# Mutating a minibinder against an HTH hxlR-type protein

The target is an HTH hxlR-type domain-containing protein from Candidatus Pelagibacteraceae.

Target sequence: MEKFNQKKSCPYSNAMELIGGKWKILIIGRIYENKKIRFNELKKTVTNISSQVLVRKLDEMRKDGLVVKIINRSQNVEYELSEFGKSAIPIIAALKKWSLGRKKEISKIVNI

Starting binder sequence: SDEEEAEENRKFAKLLAYMLKLMADDLEDLKKKYKKAKEDGDEKKAEKLRKEIDDLIDLMKAVFALYKSAAAQ

The two are predicted to dock like this:
């Protein structure tokens, strides 16, 4: 039912319009790498982010439809990407690939 | 703090702008190589370069959207 990544004709997704700032890009990448991840584990993978900032960014991303929050019976909270959130992954991957050819200065910025 | 986050977003936006400049340089180099391959009659190389050009343009459009989003923070 995800319609944002419906065809090869979209050169970039509307998701890129919603992930300004390095925190959301990092968060999307880390959730994707782990498929489904608890808050505390996600925080460990995003260097130097505070708990307060991470909560706020995840709420923004949930409201924008990028991330799904899962609360189980033991009150554990996990996060995964929606199909819309996953539509940003190919673009992020292309950016990482381009940046590898310029490893010294650019890759630090893209992957901090 | 809100001021620290705003500063990180400004730095991120400046870096995205710098990356767009580098991508524009890469695009010009690819266009020169494409012209050369066409002049040499090397159609396989020209086809490969055309795809690289199209892919880079798509990436640049996506990075520009990201830049605008970051600058608006």
């Amino acid at each position: 039912m995800e319609k944002f990544n419906q065809k090869k004709s979209c050169p970039y997704s509307n998701a890129m319009e919603l992930i300004g700032g390095k925190w959301k890009i990092l968060i999307i990448g880390r959730i994707y790498e782990n498929k489904k991840i608890r808050f505390n584990e996600l925080k460990k993978t995003v260097t130097n982010i505070s708990s307060q900032v991470l909560v706020r960014k995840l709420d923004e991303m949930r409201k924008d439809g990028l991330v799904v929050k899962i609360i189980n019976r033991s009150q554990n909270v996990e996060y995964e990407l929606s199909e819309f959130g996953k539509s940003a992954i190919p673009i992020i991957a292309a950016l990482k690939k381009w940046s590898l050819g310029r490893k010294k200065e650019i890759s630090k910025i893209v992957n901090i | 703090s809100d001021e620290e986050e705003a500063e990180e977003n400004r730095k991120f936006a400046k870096l995205l702008a710098y990356m767009l400049k580098l991508m524009a340089d890469d695009l010009e180099d690819l266009k020169k190589k494409y012209k050369k391959a066409k002049e040499d009659g090397d159609e396989k190389k020209a086809e490969k370069l055309r795809k690289e050009i199209d892919d880079l343009i798509d990436l640049m459009k996506a990075v520009f959207a990201l830049y605008k989003s970051a600058a608006a923070q």

All structures and binding changes here are computed predictions, unconfirmed by measurement.

## E5R, Y18F and D58K

The short version for E5R, Y18F and D58K: predicted binding is far worse than the starting design's. No reliable complex emerges. In binder helix 1, E5 originally forms salt bridges with target R56 and K57, and Y18 rests against target I106; D58, in helix 2, has no stable partner. Arginine at position 5 plausibly turns attraction into repulsion, but the mutations are not separated.

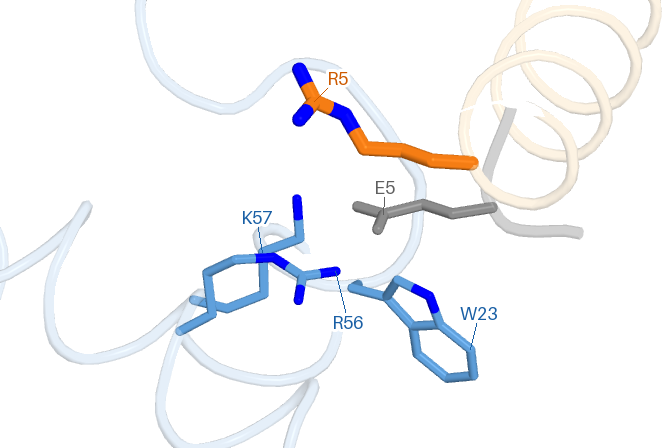
E5R laid onto the earlier pose near target W23, R56 and K57, with the old side chain gray, the new one orange and target residues blue. Each close-up shows one of several predicted models, with close polar atoms joined by dashes; the text follows the consensus of the predictions, so the two can differ.

## L56I, L59I and V63A

With L56I, L59I and V63A in helix 2, predicted binding falls far below that of the incumbent, the best design so far. The model cannot place this binder with confidence. Binder L59 ordinarily lies against target A94, L95 and W98, while L56 and V63 only graze the target. Isoleucine branches closer to the backbone than leucine and may fit poorly, though any of the mutations could contribute.

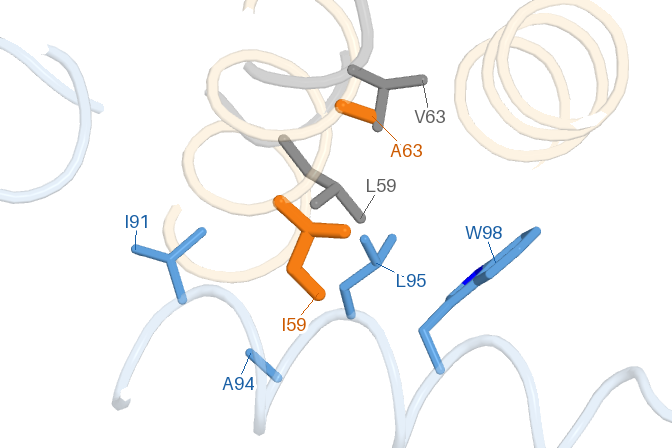
L59I and V63A with target I91, A94, L95 and W98.

## Y18F, L66M and S69R

The Y18F, L66M and S69R variant is predicted to be a much stronger binder and becomes the incumbent. In helix 1, F18 trades tyrosine's contact with target I106 for E105 and I109. In helix 2, M66 keeps leucine's target partners, M16, I19 and I25.

Binder S69 touches target E17 and hydrogen-bonds to the backbone of E17 and G20. The longer R69 instead lies along target residues E17 to G20 and forms a salt bridge with D64, despite the like charge of K24 nearby. Binder Q73 gains a hydrogen bond to the target G20 backbone, while binder E8 loses its salt bridge with target K22. Arginine's reach is an appealing explanation, but the gain belongs to the mutations jointly.

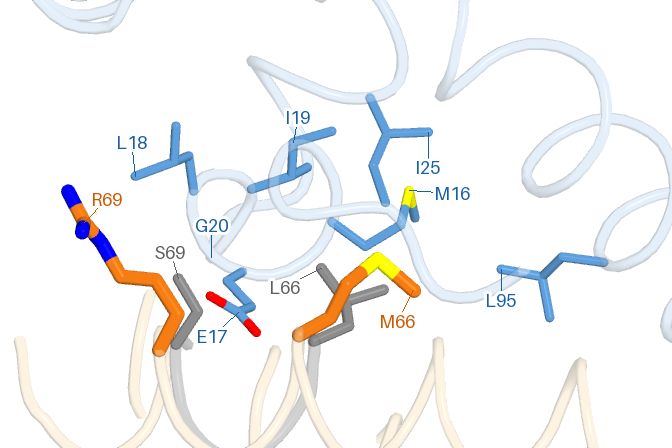
S69R and L66M with target M16 to G20, I25 and L95.

## M66N

Modelled with the target, the M66N variant seems a far weaker binder. Its docking is uncertain. In helix 2, binder M66 sits against target M16, I19 and I25, all hydrophobic. Asparagine is shorter and polar, so it probably covers less of this patch and pays to bury its amide.

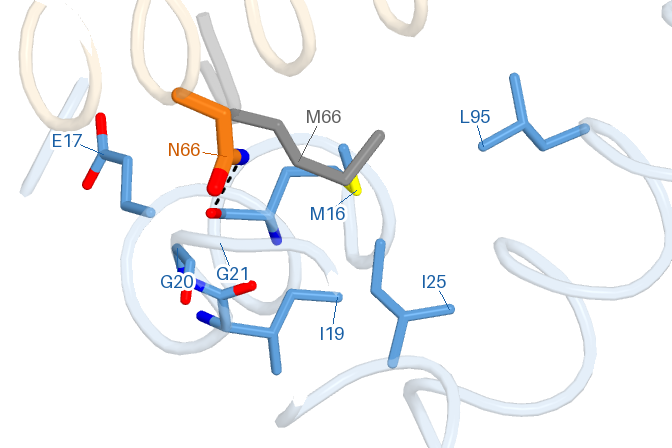
M66N with target M16, I19, I25 and L95.

## N9D, M19F and L22Y

Carrying N9D, M19F and L22Y in helix 1, the binder is expected to bind much worse. No dependable arrangement is found. In the incumbent, N9 brushes target G20, M19 meets target L95 and W98, and L22 meets target W98 and R102. Two new aromatic rings could crowd this surface, although the added charge at position 9 may also matter.

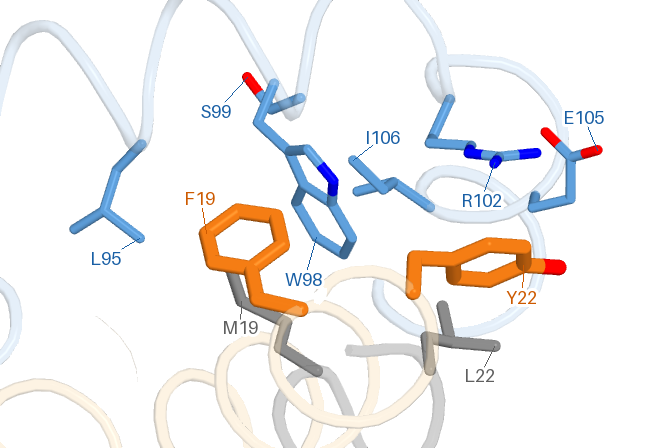
M19F and L22Y with target L95, W98, R102 and I106.

## M19F

What M19F alone does to predicted binding is reduce it sharply. The complex again cannot be modelled reliably, so this mutation suffices for a large loss. Flexible methionine can bend from helix 1 to fit against target L95 and W98, where a broad, rigid ring presumably cannot.

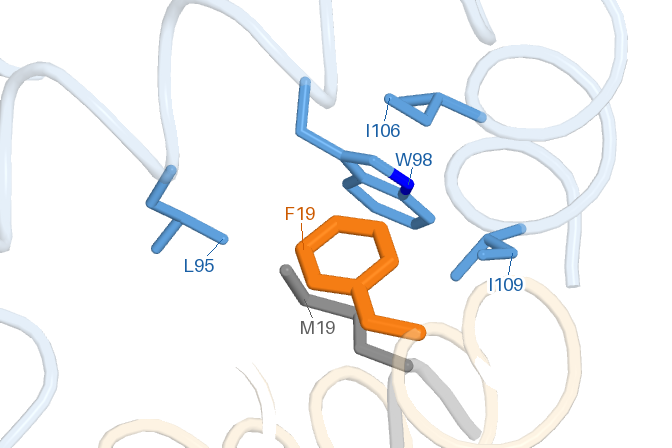
M19F with target L95, W98, I106 and I109.

## L22E, K61V and M66L

The short version for L22E, K61V and M66L: likely far worse binding. The binder's position is unresolved. L22E replaces helix 1's nonpolar contact with target W98 and R102 by a charge. In helix 2, K61 has no regular partner, and M66L restores the starting residue beside target M16, I19 and I25. Glutamate against tryptophan is a reasonable suspect, but it is not isolated.

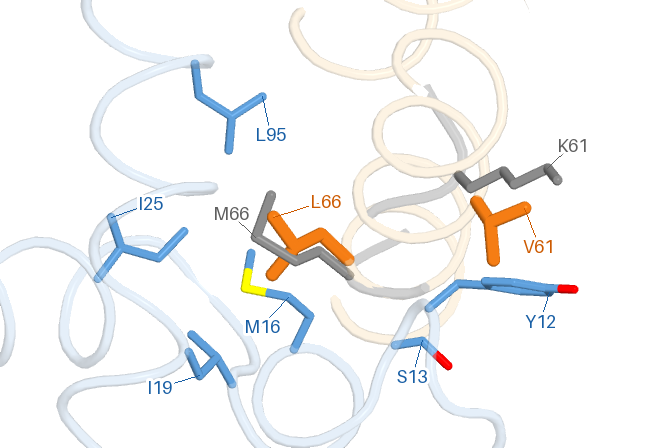
M66L and K61V with target Y12, M16, I19 and I25.

## E5R, L59V and K61E

With E5R, L59V and K61E, predicted binding drops well below the incumbent's. The model offers no trustworthy complex. Binder E5 sits near target E60, but its salt bridges are with R56 and K57, which arginine would likely repel. In helix 2, valine offers less reach than L59 toward target A94, L95 and W98, while K61 has no contact to lose. Neither suspect is tested alone.

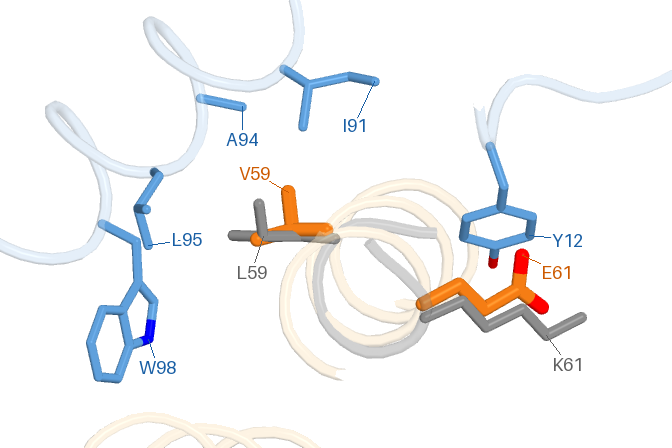
L59V and K61E laid onto the earlier pose near target I91, A94, L95 and W98.

## Q73N

The Q73N variant, set against the incumbent, is a much weaker binder in the prediction. Q73, in the binder's terminal loop, hydrogen-bonds to the target G20 backbone. Asparagine keeps the amide but makes no lasting contact, probably because it is one carbon shorter. Binder R69 also loses its salt bridge with target D64, although binder E8 regains target K22.

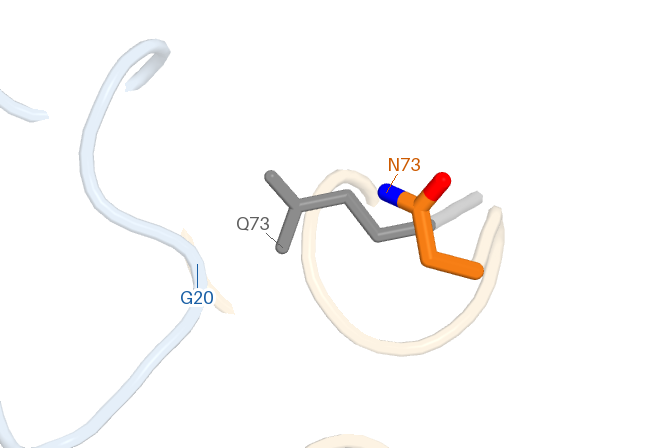
Q73N with target G20.

## K11R, L15I and L56F

In the model, the K11R, L15I and L56F variant seems about the same as a binder, and the incumbent stays. In helix 1, K11 only skims target I112, whereas R11 hydrogen-bonds to the backbone of V110 and I112. Position 15 shifts from target I109 to V110. In helix 2, F56 turns a marginal contact with target W98 into a full one, and V63 gains target L95, but L59 loses W98. New contacts need not add up to a predicted gain.

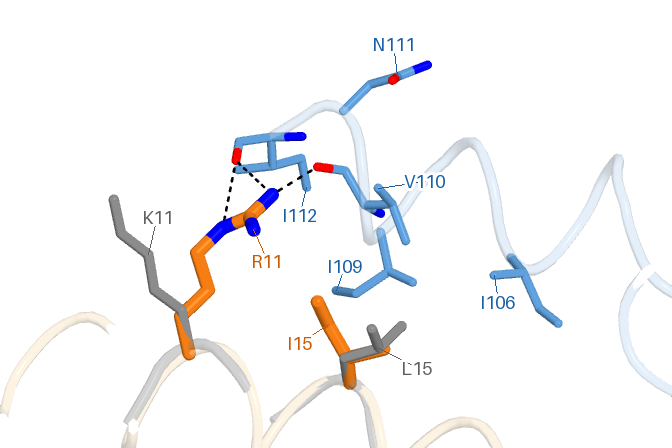
L15I and K11R with target I106, I109, V110 and I112.

## K11R

Carrying K11R alone, the binder is expected to bind much like the incumbent, which is retained. Lysine's faint touch on target I112 gives way to no persistent contact. The previous variant's hydrogen bonds do not recur, suggesting that this helix 1 position is peripheral.

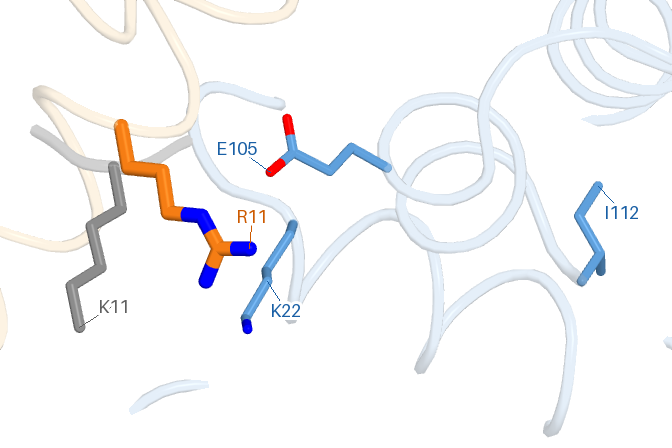
K11R with target K22, E105 and I112.

## L22F

What L22F does to computed binding is weaken it greatly. No convincing complex is obtained. Leucine in helix 1 fits against target W98 and R102. Phenylalanine is also hydrophobic, so its size or shape is the likely problem, as at position 19.

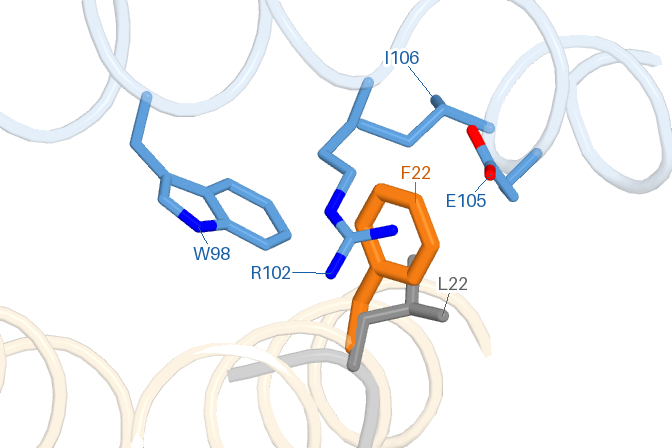
L22F laid onto the earlier pose near target W98, R102, E105 and I106.

## F12E

The short version for F12E: far worse predicted binding. In helix 1, the F12 ring covers target G20, G21, K22 and I25. Glutamate makes only a hydrogen bond to the G21 backbone, and the binder shifts. Binder M66 loses target I19 and I25, and binder R69 loses I19. The ring appears to seat both helices, perhaps because the target's glycines let a flat side chain approach closely.

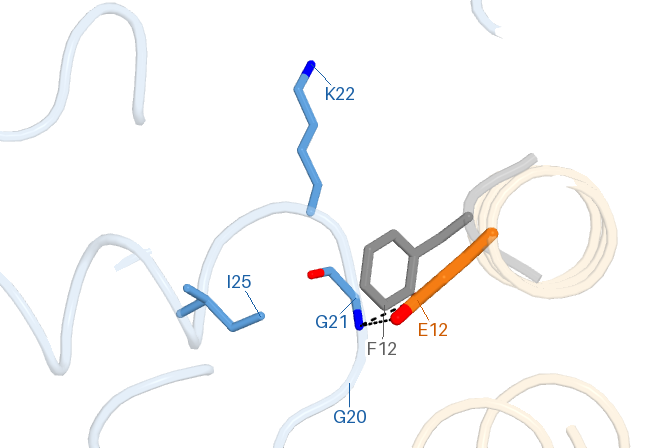
F12E with target G20, G21, K22 and I25.

## Q73F

With Q73F, predicted binding lands far below the incumbent's. Phenylalanine cannot make glutamine's side-chain hydrogen bond to target G20 and finds no consistent replacement contact. Binder F12 and A70 also lose G20, while binder E8 regains target K22. Together with Q73N, this suggests that the terminal residue needs both polarity and reach.

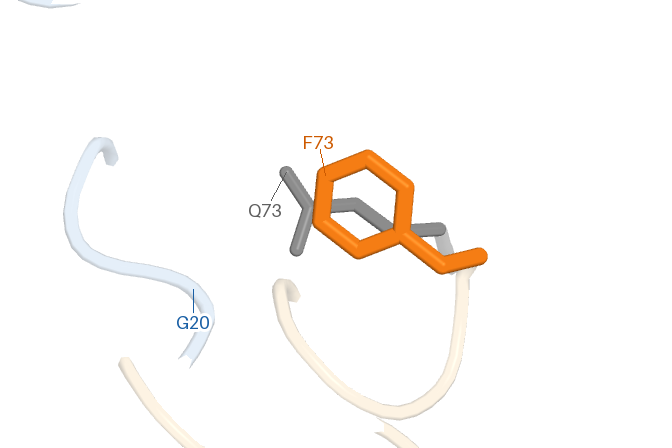
Q73F with target G20.

## D25E

The D25E variant is predicted to be a stronger binder and becomes the incumbent. Neither aspartate nor glutamate at this helix 1 position holds a contact with the target, so the contacts do not explain the gain. Glutamate generally favors helices more than aspartate does, which might help indirectly.

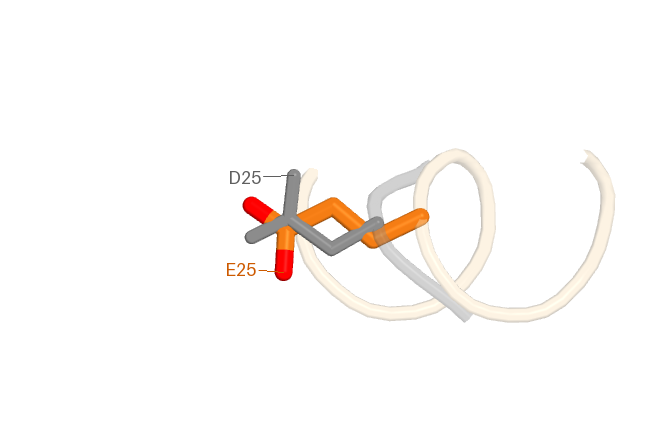
D25E, with no target residue close enough to be drawn.

## E8Q, L22F and M66L

Modelled in complex, the E8Q, L22F and M66L variant seems far weaker. Its placement is unreliable. In this incumbent, binder E8 again forms a salt bridge with target K22, which neutral glutamine cannot do. M66L restores leucine beside target M16, I19 and I25. L22F, next to target W98 and R102, already causes a large predicted loss alone, so little can be inferred about its companions.

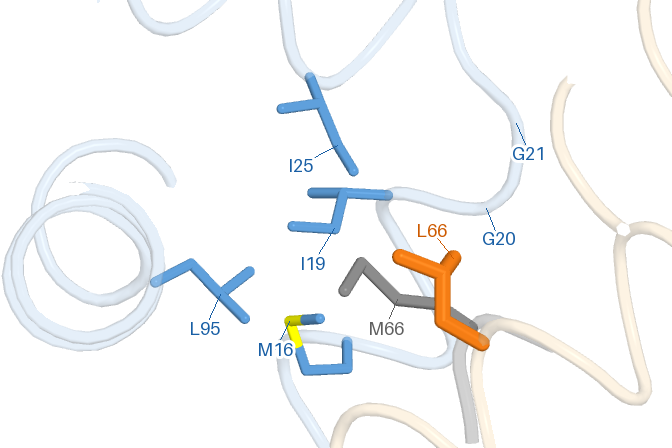
M66L with target M16, I19, I25 and L95.

## M23Y, R50M and D54W

Carrying M23Y, R50M and D54W, the binder is predicted to bind far worse. The model settles on no clear binding mode. M23, in helix 1, ordinarily leans on target W98. In helix 2, R50 scarcely reaches target E2, and D54 has no stable partner. Tyrosine may be another ring too large for the space beside W98, but its effect is not separated.

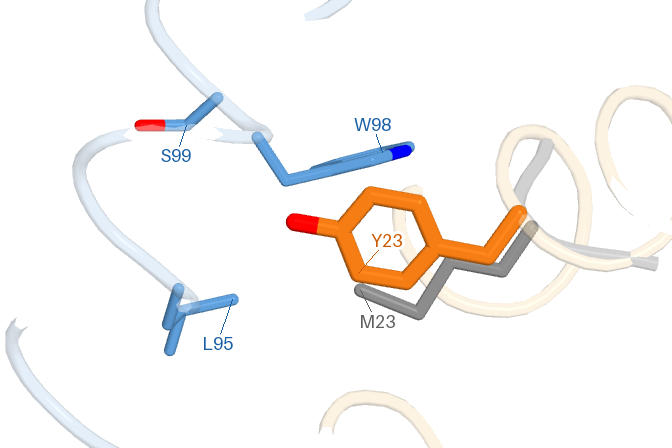
M23Y laid onto the earlier pose near target L95, W98 and S99.

## M19Q

What M19Q does to expected binding is reduce it severely. No credible complex results. Binder M19 reaches from helix 1 to target L95, W98 and I106. Glutamine is similar in length and flexibility but brings a polar amide to these hydrophobic neighbors. Read alongside M19F, this suggests that the site needs both a slender shape and nonpolar character.

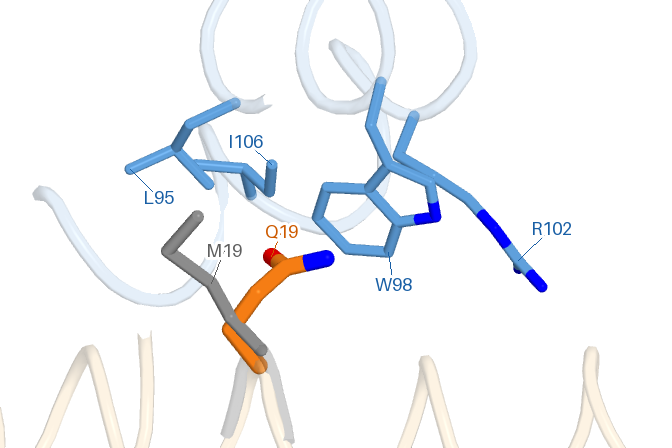
M19Q laid onto the earlier pose near target L95, W98, R102 and I106.

## The final design

The best design carries Y18F, D25E, L66M and S69R. It is predicted to bind far better than the starting design, with a confidently modelled interface.

Final binder sequence: SDEEEAEENRKFAKLLAFMLKLMAEDLEDLKKKYKKAKEDGDEKKAEKLRKEIDDLIDLMKAVFAMYKRAAAQ

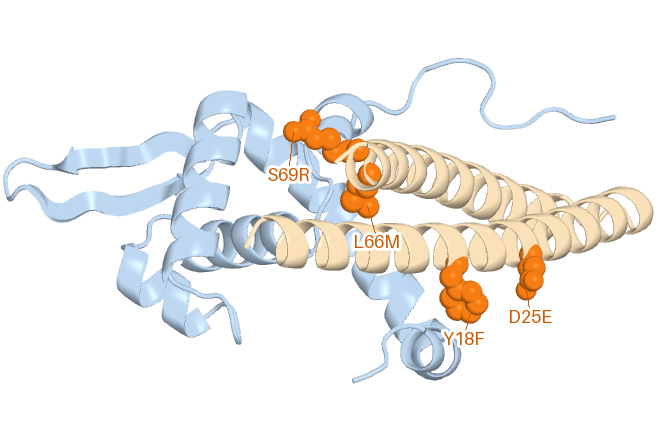
The whole final complex, with the target pale blue, the binder pale orange and side chains that differ from the start as orange spheres.

## What the target wants

The predictions favor compact or flexible nonpolar side chains around target L95 and W98, supplied by binder M19, L22, M23 and L59. Binder D26 borders this patch, with a hydrogen bond to target W98 and a salt bridge to R102, though it is never varied. Phenylalanine at 19 or 22 and glutamine at 19 are best avoided. Evidence against changing 23 or 59 comes only from combined mutations.

Around target M16 to I25, the predictions favor an aromatic ring at binder position 12, a hydrophobic residue at 66, and glutamine at 73 to reach the G20 backbone. Glutamate at 12, asparagine at 66, and asparagine or phenylalanine at 73 each bring a large predicted loss. Binder R69, which reaches target D64, is favored as a set with F18 and M66.

At the edges, binder E5 complements target R56 and K57, and reversing its charge looks unwise, although that is never tested alone. Position 11 tolerates lysine or arginine. Away from the contacts, the predictions favor glutamate over aspartate at 25.